# An antibody interface on stage II sporulation protein AA

The antibody covers a surface of helices and loops on stage II sporulation protein AA, an anti-sigma F factor antagonist from Solirubrobacter. The helices present methionine, isoleucine and phenylalanine among charged and polar neighbours, while the loops offer a tyrosine, a proline and two acidic side chains. All structures and effects on binding here are computer predictions, not measurements.

Target sequence: MSELARVAAQWHGDLPVAVVHGEVDAANVAEIGVALRSLVTNRSSVLIVDLSPTTYLDSAGINLMFSLGDELRGRQLNLRLVIAPRSPISRMLAITGLDKAYPTYATLDEALSA

Starting antibody Fv: VH: QVQLVQSGAEVKKPGSSVKVSCKASGGTIKNHIISWVRQAPGQGLEWMGWIILRLGKANYAQKFQGRVIITADESSNTAYMELNSLKSEDTAVYYCAKLELEADKGDPGNVGFYLDIWGQGTMVTVSS VL: DIVLTQTPLSLPVSLGDQASISCRSSQSLLLSDGNSFLHWYLQKPGQSPKLLIYKASNRFSGVPDRFSGSGSGTDFTLKISRVEAEDLGVYFCSQGIDAPYITFGAGTKLELK

Folding the sequences together gives this model.
Amino acid sequence: MSELARVAAQWHGDLPVAVVHGEVDAANVAEIGVALRSLVTNRSSVLIVDLSPTTYLDSAGINLMFSLGDELRGRQLNLRLVIAPRSPISRMLAITGLDKAYPTYATLDEALSA
Amino acid sequence: QVQLVQSGAEVKKPGSSVKVSCKASGGTIKNHIISWVRQAPGQGLEWMGWIILRLGKANYAQKFQGRVIITADESSNTAYMELNSLKSEDTAVYYCAKLELEADKGDPGNVGFYLDIWGQGTMVTVSS
Amino acid sequence: DIVLTQTPLSLPVSLGDQASISCRSSQSLLLSDGNSFLHWYLQKPGQSPKLLIYKASNRFSGVPDRFSGSGSGTDFTLKISRVEAEDLGVYFCSQGIDAPYITFGAGTKLELK
Repeated sequence: MSELARVAAQWHGDLPVAVVHGEVDAANVAEIGVALRSLVTNRSSVLIVDLSPTTYLDSAGINLMFSLGDELRGRQLNLRLVIAPRSPISRMLAITGLDKAYPTYATLDEALSA
Repeated sequence: QVQLVQSGAEVKKPGSSVKVSCKASGGTIKNHIISWVRQAPGQGLEWMGWIILRLGKANYAQKFQGRVIITADESSNTAYMELNSLKSEDTAVYYCAKLELEADKGDPGNVGFYLDIWGQGTMVTVSS
Repeated sequence: DIVLTQTPLSLPVSLGDQASISCRSSQSLLLSDGNSFLHWYLQKPGQSPKLLIYKASNRFSGVPDRFSGSGSGTDFTLKISRVEAEDLGVYFCSQGIDAPYITFGAGTKLELK
């Protein structure tokens, strides 16, 4: 059985981090998107999305990430991605170019220090 | 709904080049991967390559490596396919199509592809 | 390279007939989640190909339920329960499991007797 996706919010000072757990697909992408957008603030120029515990990401999830990145860029804000080295979704990110479109880090600590 | 609109038919001489355009519109078009497929008269479908529209990064089928150049203009959401050193065997309808991705849930690093939305096609005729 | 072999290459029918088209893959298209990445396209006369069935058995949006796909691994079948005039054309199977490549079968022409 696939695990439902969820977003866990973390704050490192003024830096919002959205940790995305589980399987993101067309069935849940709208709810995930609302949760991610809820973390966009004027107190930080950055939103960090941590995909390390994300176990599945299809084209709907990819489109959400690009849409979010475009919205942030239009507000002069920056998207940073965290993807663990052996993440099961790494190939999908590489094929779609998501990991080249936005700064991508192997660990949360690296994304926070950037 | 995403739509793909291609440039018009072309008649070319052997040894020349052709450049076919494919404009993507509707929906979220910046994230599209555009594939090129050709069909010679009375023949089957032959995949040529694809491009990630947002990044302008192309991948080519081995048969066409060195003769085809696939490019993109993100600002106009347009992909281009240029085929050089044309021969009569290159007479075909050239299609662009939106490539969709789906990962194997049991092994998400294993990614499959299919083509869901196709352009109307561009007839390229190579004759003296 | 994955080779897809379609049979028959030509399928004459009368309207209202059931039609059945086979596609055989040189390698298994079965993935670990139980899906098989085999797709079917219809190219009507004078038109571009259109997706009918993806992942062996899933009808694409707007495709009538008289179309059904079945099979797994290497052997796949497309069935049309009652052929209508708008179903005439060439049917292609396709696979995209062997990234970055997409390959097609040679096609099956569904035509009136």

Residues are numbered sequentially along each chain. The heavy-chain CDR-H2 loop lies against target Phe66 and Thr96, while CDR-H3 reaches from target Met92 and Ile95 to Tyr56, Glu23 and Asp25. Each variant is built on and compared with the template, meaning the best design so far, beginning with the starting antibody.

## The CDR-H2 and CDR-H3 footprint

The first variant has leucine in place of heavy-chain Arg54 and asparagine in place of heavy-chain Ala103. Predicted affinity falls. In the template, Arg54 rests on target Phe66 and forms a salt bridge with target Asp70, while Ala103 touches target Tyr56 and hydrogen-bonds to it through the backbone. The variant cannot be placed reliably on the target, so lost charge pairing and crowding are only possible explanations.

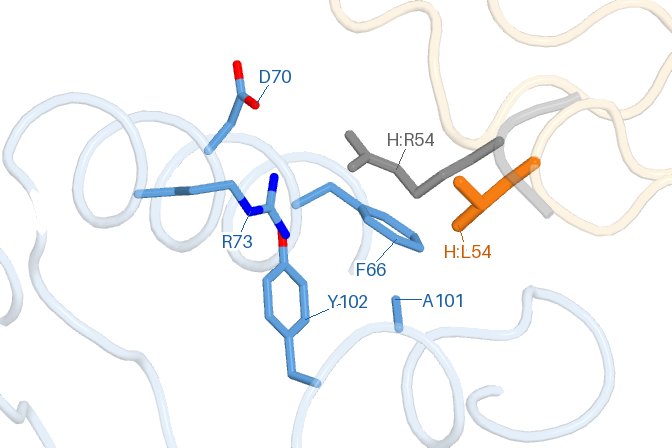
Leucine in place of heavy-chain Arg54 near target Phe66, Asp70 and Arg73, with the old side chain gray, the new one orange and target residues blue. Throughout, dashed lines are the polar contacts of just the one model drawn; only those that persist from model to model count as bonds in the text.

With glutamate in place of heavy-chain Gly109 and alanine in place of heavy-chain Val111, predicted affinity falls sharply. Gly109 normally shares a backbone hydrogen bond with target Pro88, and Val111 covers target Arg91, Met92 and Ile95. The new contacts are uncertain, but alanine offers less hydrophobic surface, and replacing glycine may restrict the loop's shape.

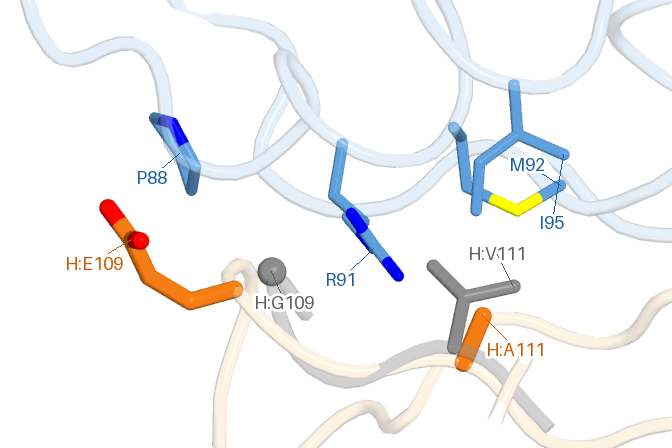
Glutamate in place of heavy-chain Gly109 and alanine in place of heavy-chain Val111, with target Pro88, Arg91, Met92 and Ile95.

Next come glutamine in place of heavy-chain Leu55 and leucine in place of heavy-chain Ala103. The fall in predicted affinity is large. No dependable complex emerges, though a polar amide may poorly replace Leu55 against target Gly97 and Ala101, and leucine may be too bulky beside target Tyr56.

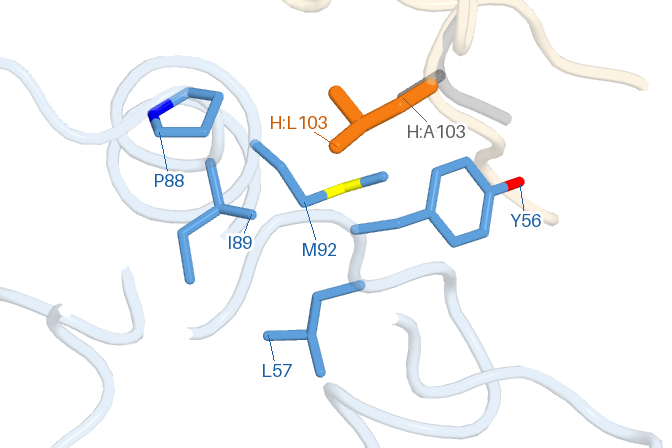
Leucine in place of heavy-chain Ala103, with target Tyr56, Pro88 and Met92.

Glycine in place of heavy-chain Lys105, together with methionine in place of heavy-chain Pro108, makes predicted affinity fall steeply. The template's lysine pairs with target Glu23 and Asp25 and lies against target Tyr56, while its proline meets target Pro88. Glycine cannot form those salt bridges, a plausible cost, although the variant's position is unresolved.

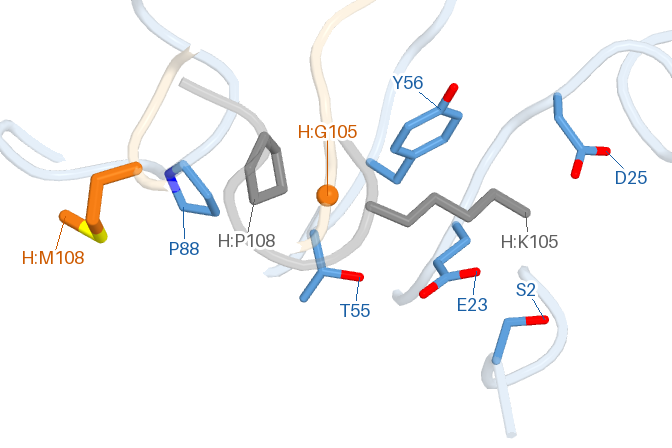
Glycine in place of heavy-chain Lys105 and methionine in place of heavy-chain Pro108, overlaid on the template's pose near target Glu23, Asp25, Tyr56 and Pro88.

Another variant carries tyrosine in place of heavy-chain Arg54 and glutamate in place of heavy-chain Val111. Predicted affinity falls far below the template's. Its geometry is too uncertain to read, but tyrosine gives up the charge that pairs with target Asp70, and a carboxylate probably sits poorly against nonpolar target Met92 and Ile95.

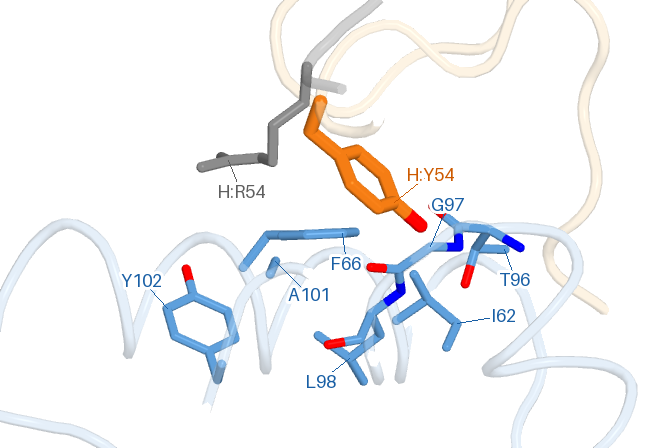
Tyrosine in place of heavy-chain Arg54, overlaid on the template's pose near target Phe66, Gly97 and Ala101.

## Around target Glu23 and Asp25

With arginine in place of heavy-chain Lys105 and isoleucine in place of heavy-chain Val111, predicted affinity rises, and this variant becomes the template. The partners stay the same: Arg105 meets target Glu23, Asp25 and Tyr56, and Ile111 meets target Arg91, Met92 and Ile95. Arginine's broad charged group may span the acids better, or isoleucine's extra carbon may improve packing, but the two effects cannot be separated.

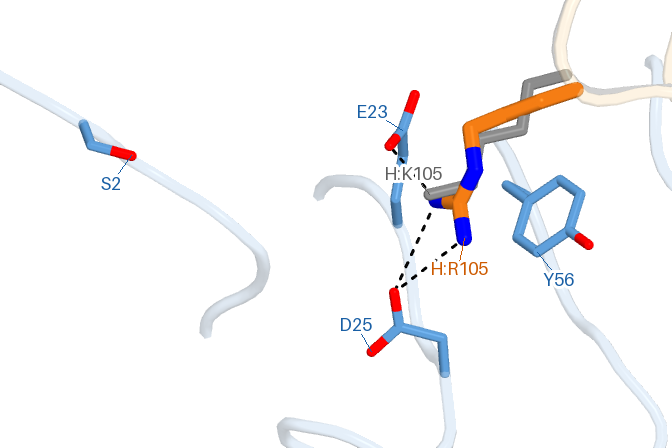
Arginine in place of heavy-chain Lys105, with target Glu23, Asp25 and Tyr56.

Phenylalanine in place of heavy-chain Arg105 comes paired with arginine in place of heavy-chain Gly109. Predicted affinity falls sharply. Without a trustworthy model of the complex, the causes are inferred: phenylalanine cannot pair with the target's acids, and arginine may distort the loop beside target Pro88.

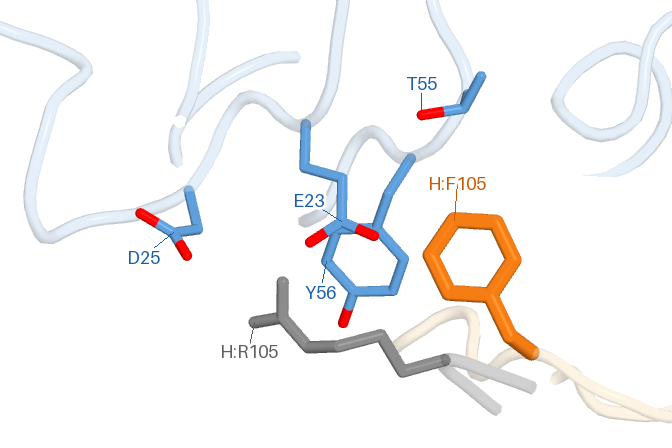
Phenylalanine in place of heavy-chain Arg105, overlaid on the template's pose near target Glu23, Asp25 and Tyr56.

Given phenylalanine in place of heavy-chain Trp50 and glutamate in place of heavy-chain Arg105, predicted affinity falls. Trp50 only grazes target Ile95, and Phe50 makes no consistent contact. Glu105 still lies against target Tyr56 but loses the salt bridges. Placing an acid beside the target's acids is the likelier cost.

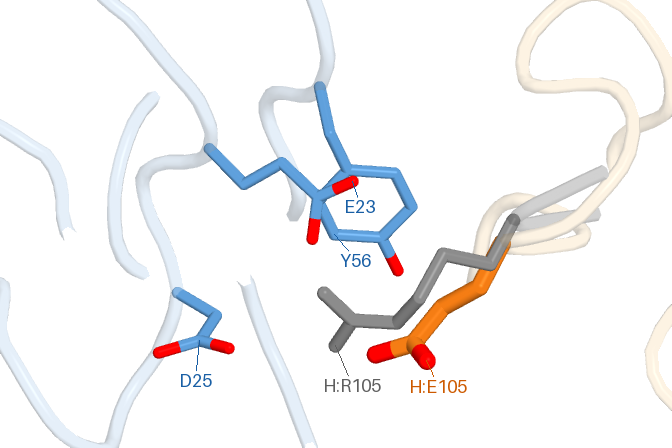
Glutamate in place of heavy-chain Arg105, with target Glu23, Asp25 and Tyr56.

## Along the target from Arg91 to Ala101

The next variant has tyrosine in place of heavy-chain Leu55 and valine in place of heavy-chain Ile111. Its predicted affinity falls. Tyr55 keeps leucine's contacts with target Lys100 and Ala101 but loses target Gly97, while Val111 keeps isoleucine's partners. Heavy-chain Phe113 leaves target Ile95, and the backbone of light-chain Ala99 gains a hydrogen bond to target Arg91. Poorer packing may outweigh that new bond.

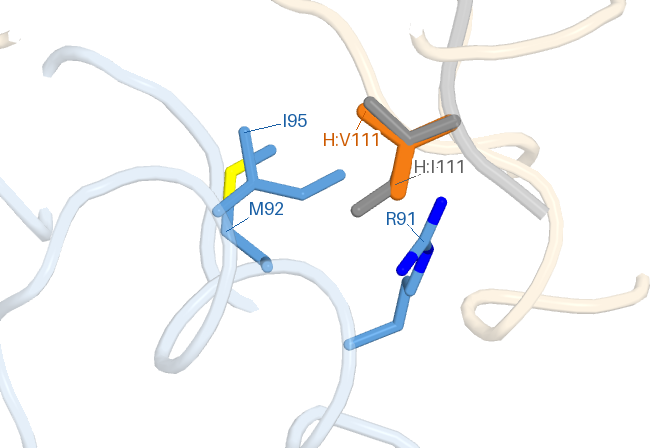
Valine in place of heavy-chain Ile111, with target Arg91, Met92 and Ile95.

Tyrosine in place of heavy-chain Leu55 appears again, now with serine in place of heavy-chain Ile111. Predicted affinity falls steeply, and the binding arrangement is unclear. This variant differs from the previous one only at heavy-chain position 111, so the larger fall suggests that target Met92 and Ile95 favor a hydrophobic neighbour over a small polar one.

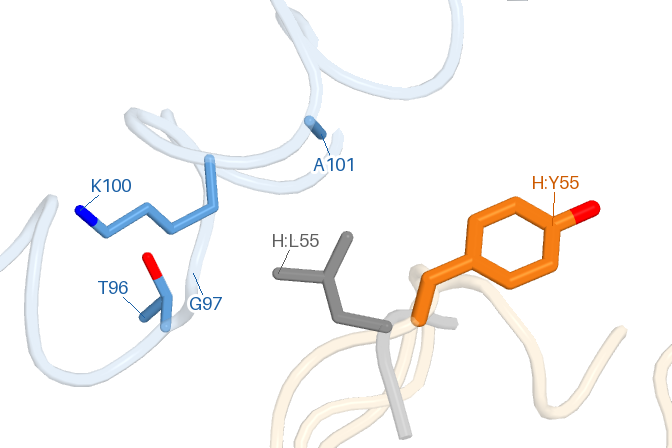
Tyrosine in place of heavy-chain Leu55, with target Gly97, Lys100 and Ala101.

Arginine in place of heavy-chain Leu101 and serine in place of heavy-chain Asp104 bring a fall in predicted affinity. Leu101 touches target Met92 and Ile95, whereas Arg101 retains only the methionine. Ser104, like the aspartate, merely brushes target Tyr56. Lost hydrophobic contact probably matters more than the packing that heavy-chain Arg105 gains against target Asp25.

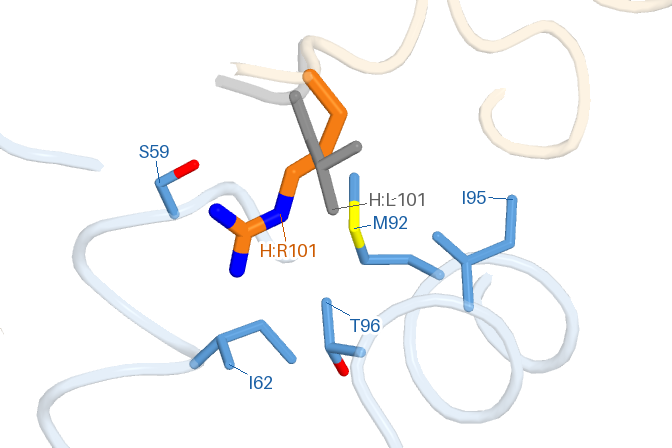
Arginine in place of heavy-chain Leu101, with target Ser59, Met92 and Ile95.

## Around target Phe66 and Tyr56

With histidine in place of heavy-chain Arg54 and isoleucine in place of heavy-chain Ala103, predicted affinity falls. His54 stays on target Phe66 and hydrogen-bonds to the backbone of target Gly97, but drops arginine's links to target Asp70 and Tyr102. Heavy-chain Lys30 takes over the salt bridge. Ile103 reaches target Met92 and still touches target Tyr56, yet loses the backbone hydrogen bond to it. That loss, with reduced packing by heavy-chain Leu55 and Pro108, may explain the fall.

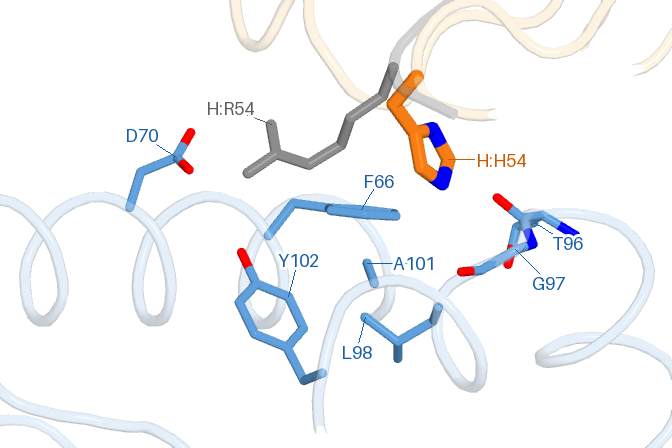
Histidine in place of heavy-chain Arg54, with target Phe66, Asp70, Gly97 and Tyr102.

Glycine in place of heavy-chain Leu55 accompanies lysine in place of heavy-chain Pro108. Predicted affinity falls. Gly55 has no side chain to cover target Gly97, Lys100 and Ala101, and Lys108 keeps proline's contact with target Pro88 but not target Tyr56. A new contact between heavy-chain Asn31 and target Asn63 apparently fails to compensate.

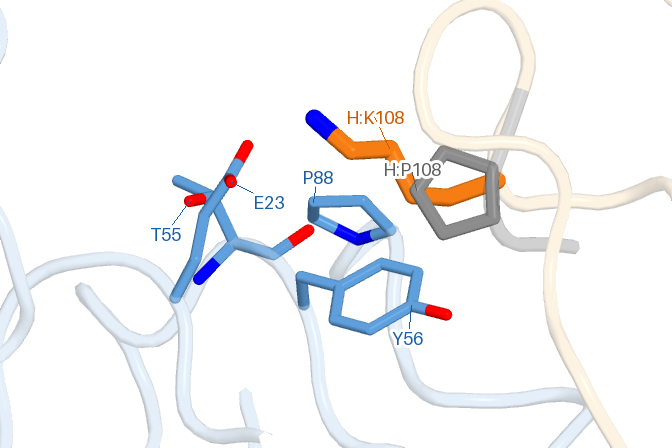
Lysine in place of heavy-chain Pro108, with target Tyr56 and Pro88.

Threonine in place of heavy-chain Ile52 and tyrosine in place of heavy-chain Arg54 leave predicted affinity essentially unchanged. Thr52 stays against target Thr96 and adds a hydrogen bond to the backbone of target Ile95. Tyr54 trades arginine's partners for target Ala101, and heavy-chain Lys30 again pairs with target Asp70. Heavy-chain Leu55 loses target Ala101, while heavy-chain Ile111 and Phe113 lose target Ile95. Gains and losses seem to cancel, and the template stays.

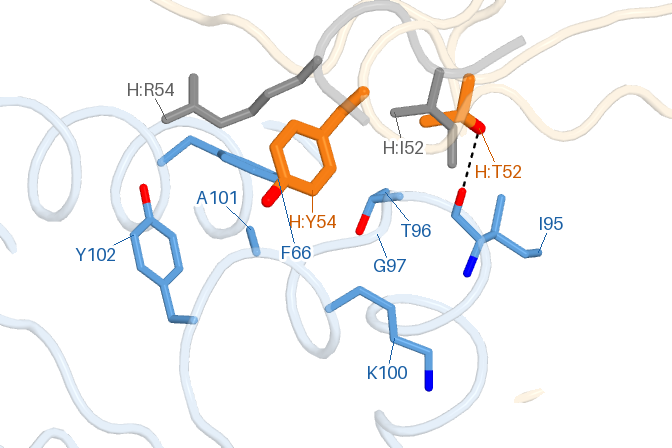
Threonine in place of heavy-chain Ile52 and tyrosine in place of heavy-chain Arg54, with target Phe66, Ile95, Thr96 and Ala101.

With proline in place of heavy-chain Ala103 and valine in place of light-chain Ile97, predicted affinity rises, and both edits are kept. Pro103 preserves the packing and backbone hydrogen bond with target Tyr56 while also reaching target Asp58 and Met92. The backbone of heavy-chain Leu101 gains a hydrogen bond to target Ser59, though heavy-chain Ile111 loses target Ile95. Light-chain position 97, in CDR-L3, makes no lasting target contact either way. Proline's compact, rigid ring is therefore the likelier cause, although it is never tested alone.

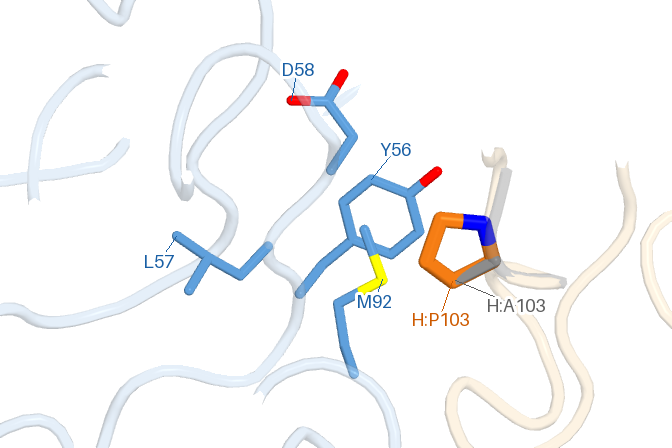
Proline in place of heavy-chain Ala103, with target Tyr56, Asp58 and Met92.

## The whole interface

The best design carries heavy-chain Pro103, Arg105 and Ile111 with light-chain Val97. Its predicted affinity is far above the starting antibody's, and its interface is modelled with moderate confidence.

Final antibody Fv: VH: QVQLVQSGAEVKKPGSSVKVSCKASGGTIKNHIISWVRQAPGQGLEWMGWIILRLGKANYAQKFQGRVIITADESSNTAYMELNSLKSEDTAVYYCAKLELEPDRGDPGNIGFYLDIWGQGTMVTVSS VL: DIVLTQTPLSLPVSLGDQASISCRSSQSLLLSDGNSFLHWYLQKPGQSPKLLIYKASNRFSGVPDRFSGSGSGTDFTLKISRVEAEDLGVYFCSQGVDAPYITFGAGTKLELK

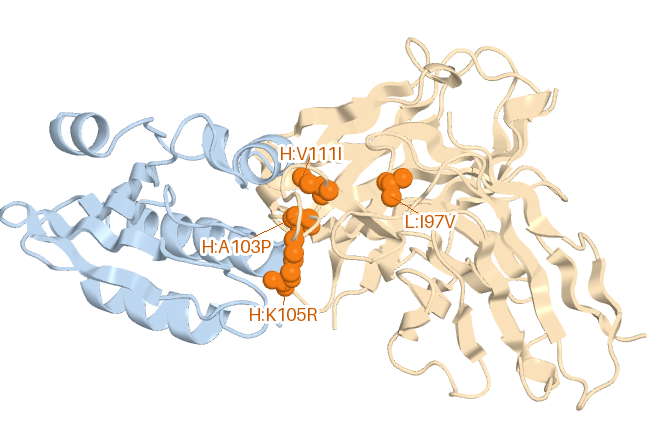
The final complex, with the target pale blue, the antibody pale orange and side chains that differ from the start as orange spheres.

The predictions favor an interface carried mainly by heavy-chain CDR-H3. In that loop, they favor a positive side chain at 105 facing target Glu23 and Asp25, and aliphatic side chains at 101 and 111 around target Met92. Heavy-chain position 103 appears to suit a compact residue that preserves the backbone hydrogen bond to target Tyr56, and heavy-chain Pro108 and Gly109 seem worth retaining. In CDR-H2, Leu55 is preferred, while Arg54 can give way to tyrosine when Thr52 accompanies it.

Because the edits come in pairs, most single-position lessons remain inferences. On the heavy chain, the predictions argue against removing or reversing the charge at 105, placing small or polar residues at 111, putting a charge at 101, and adding bulky branched side chains at 103.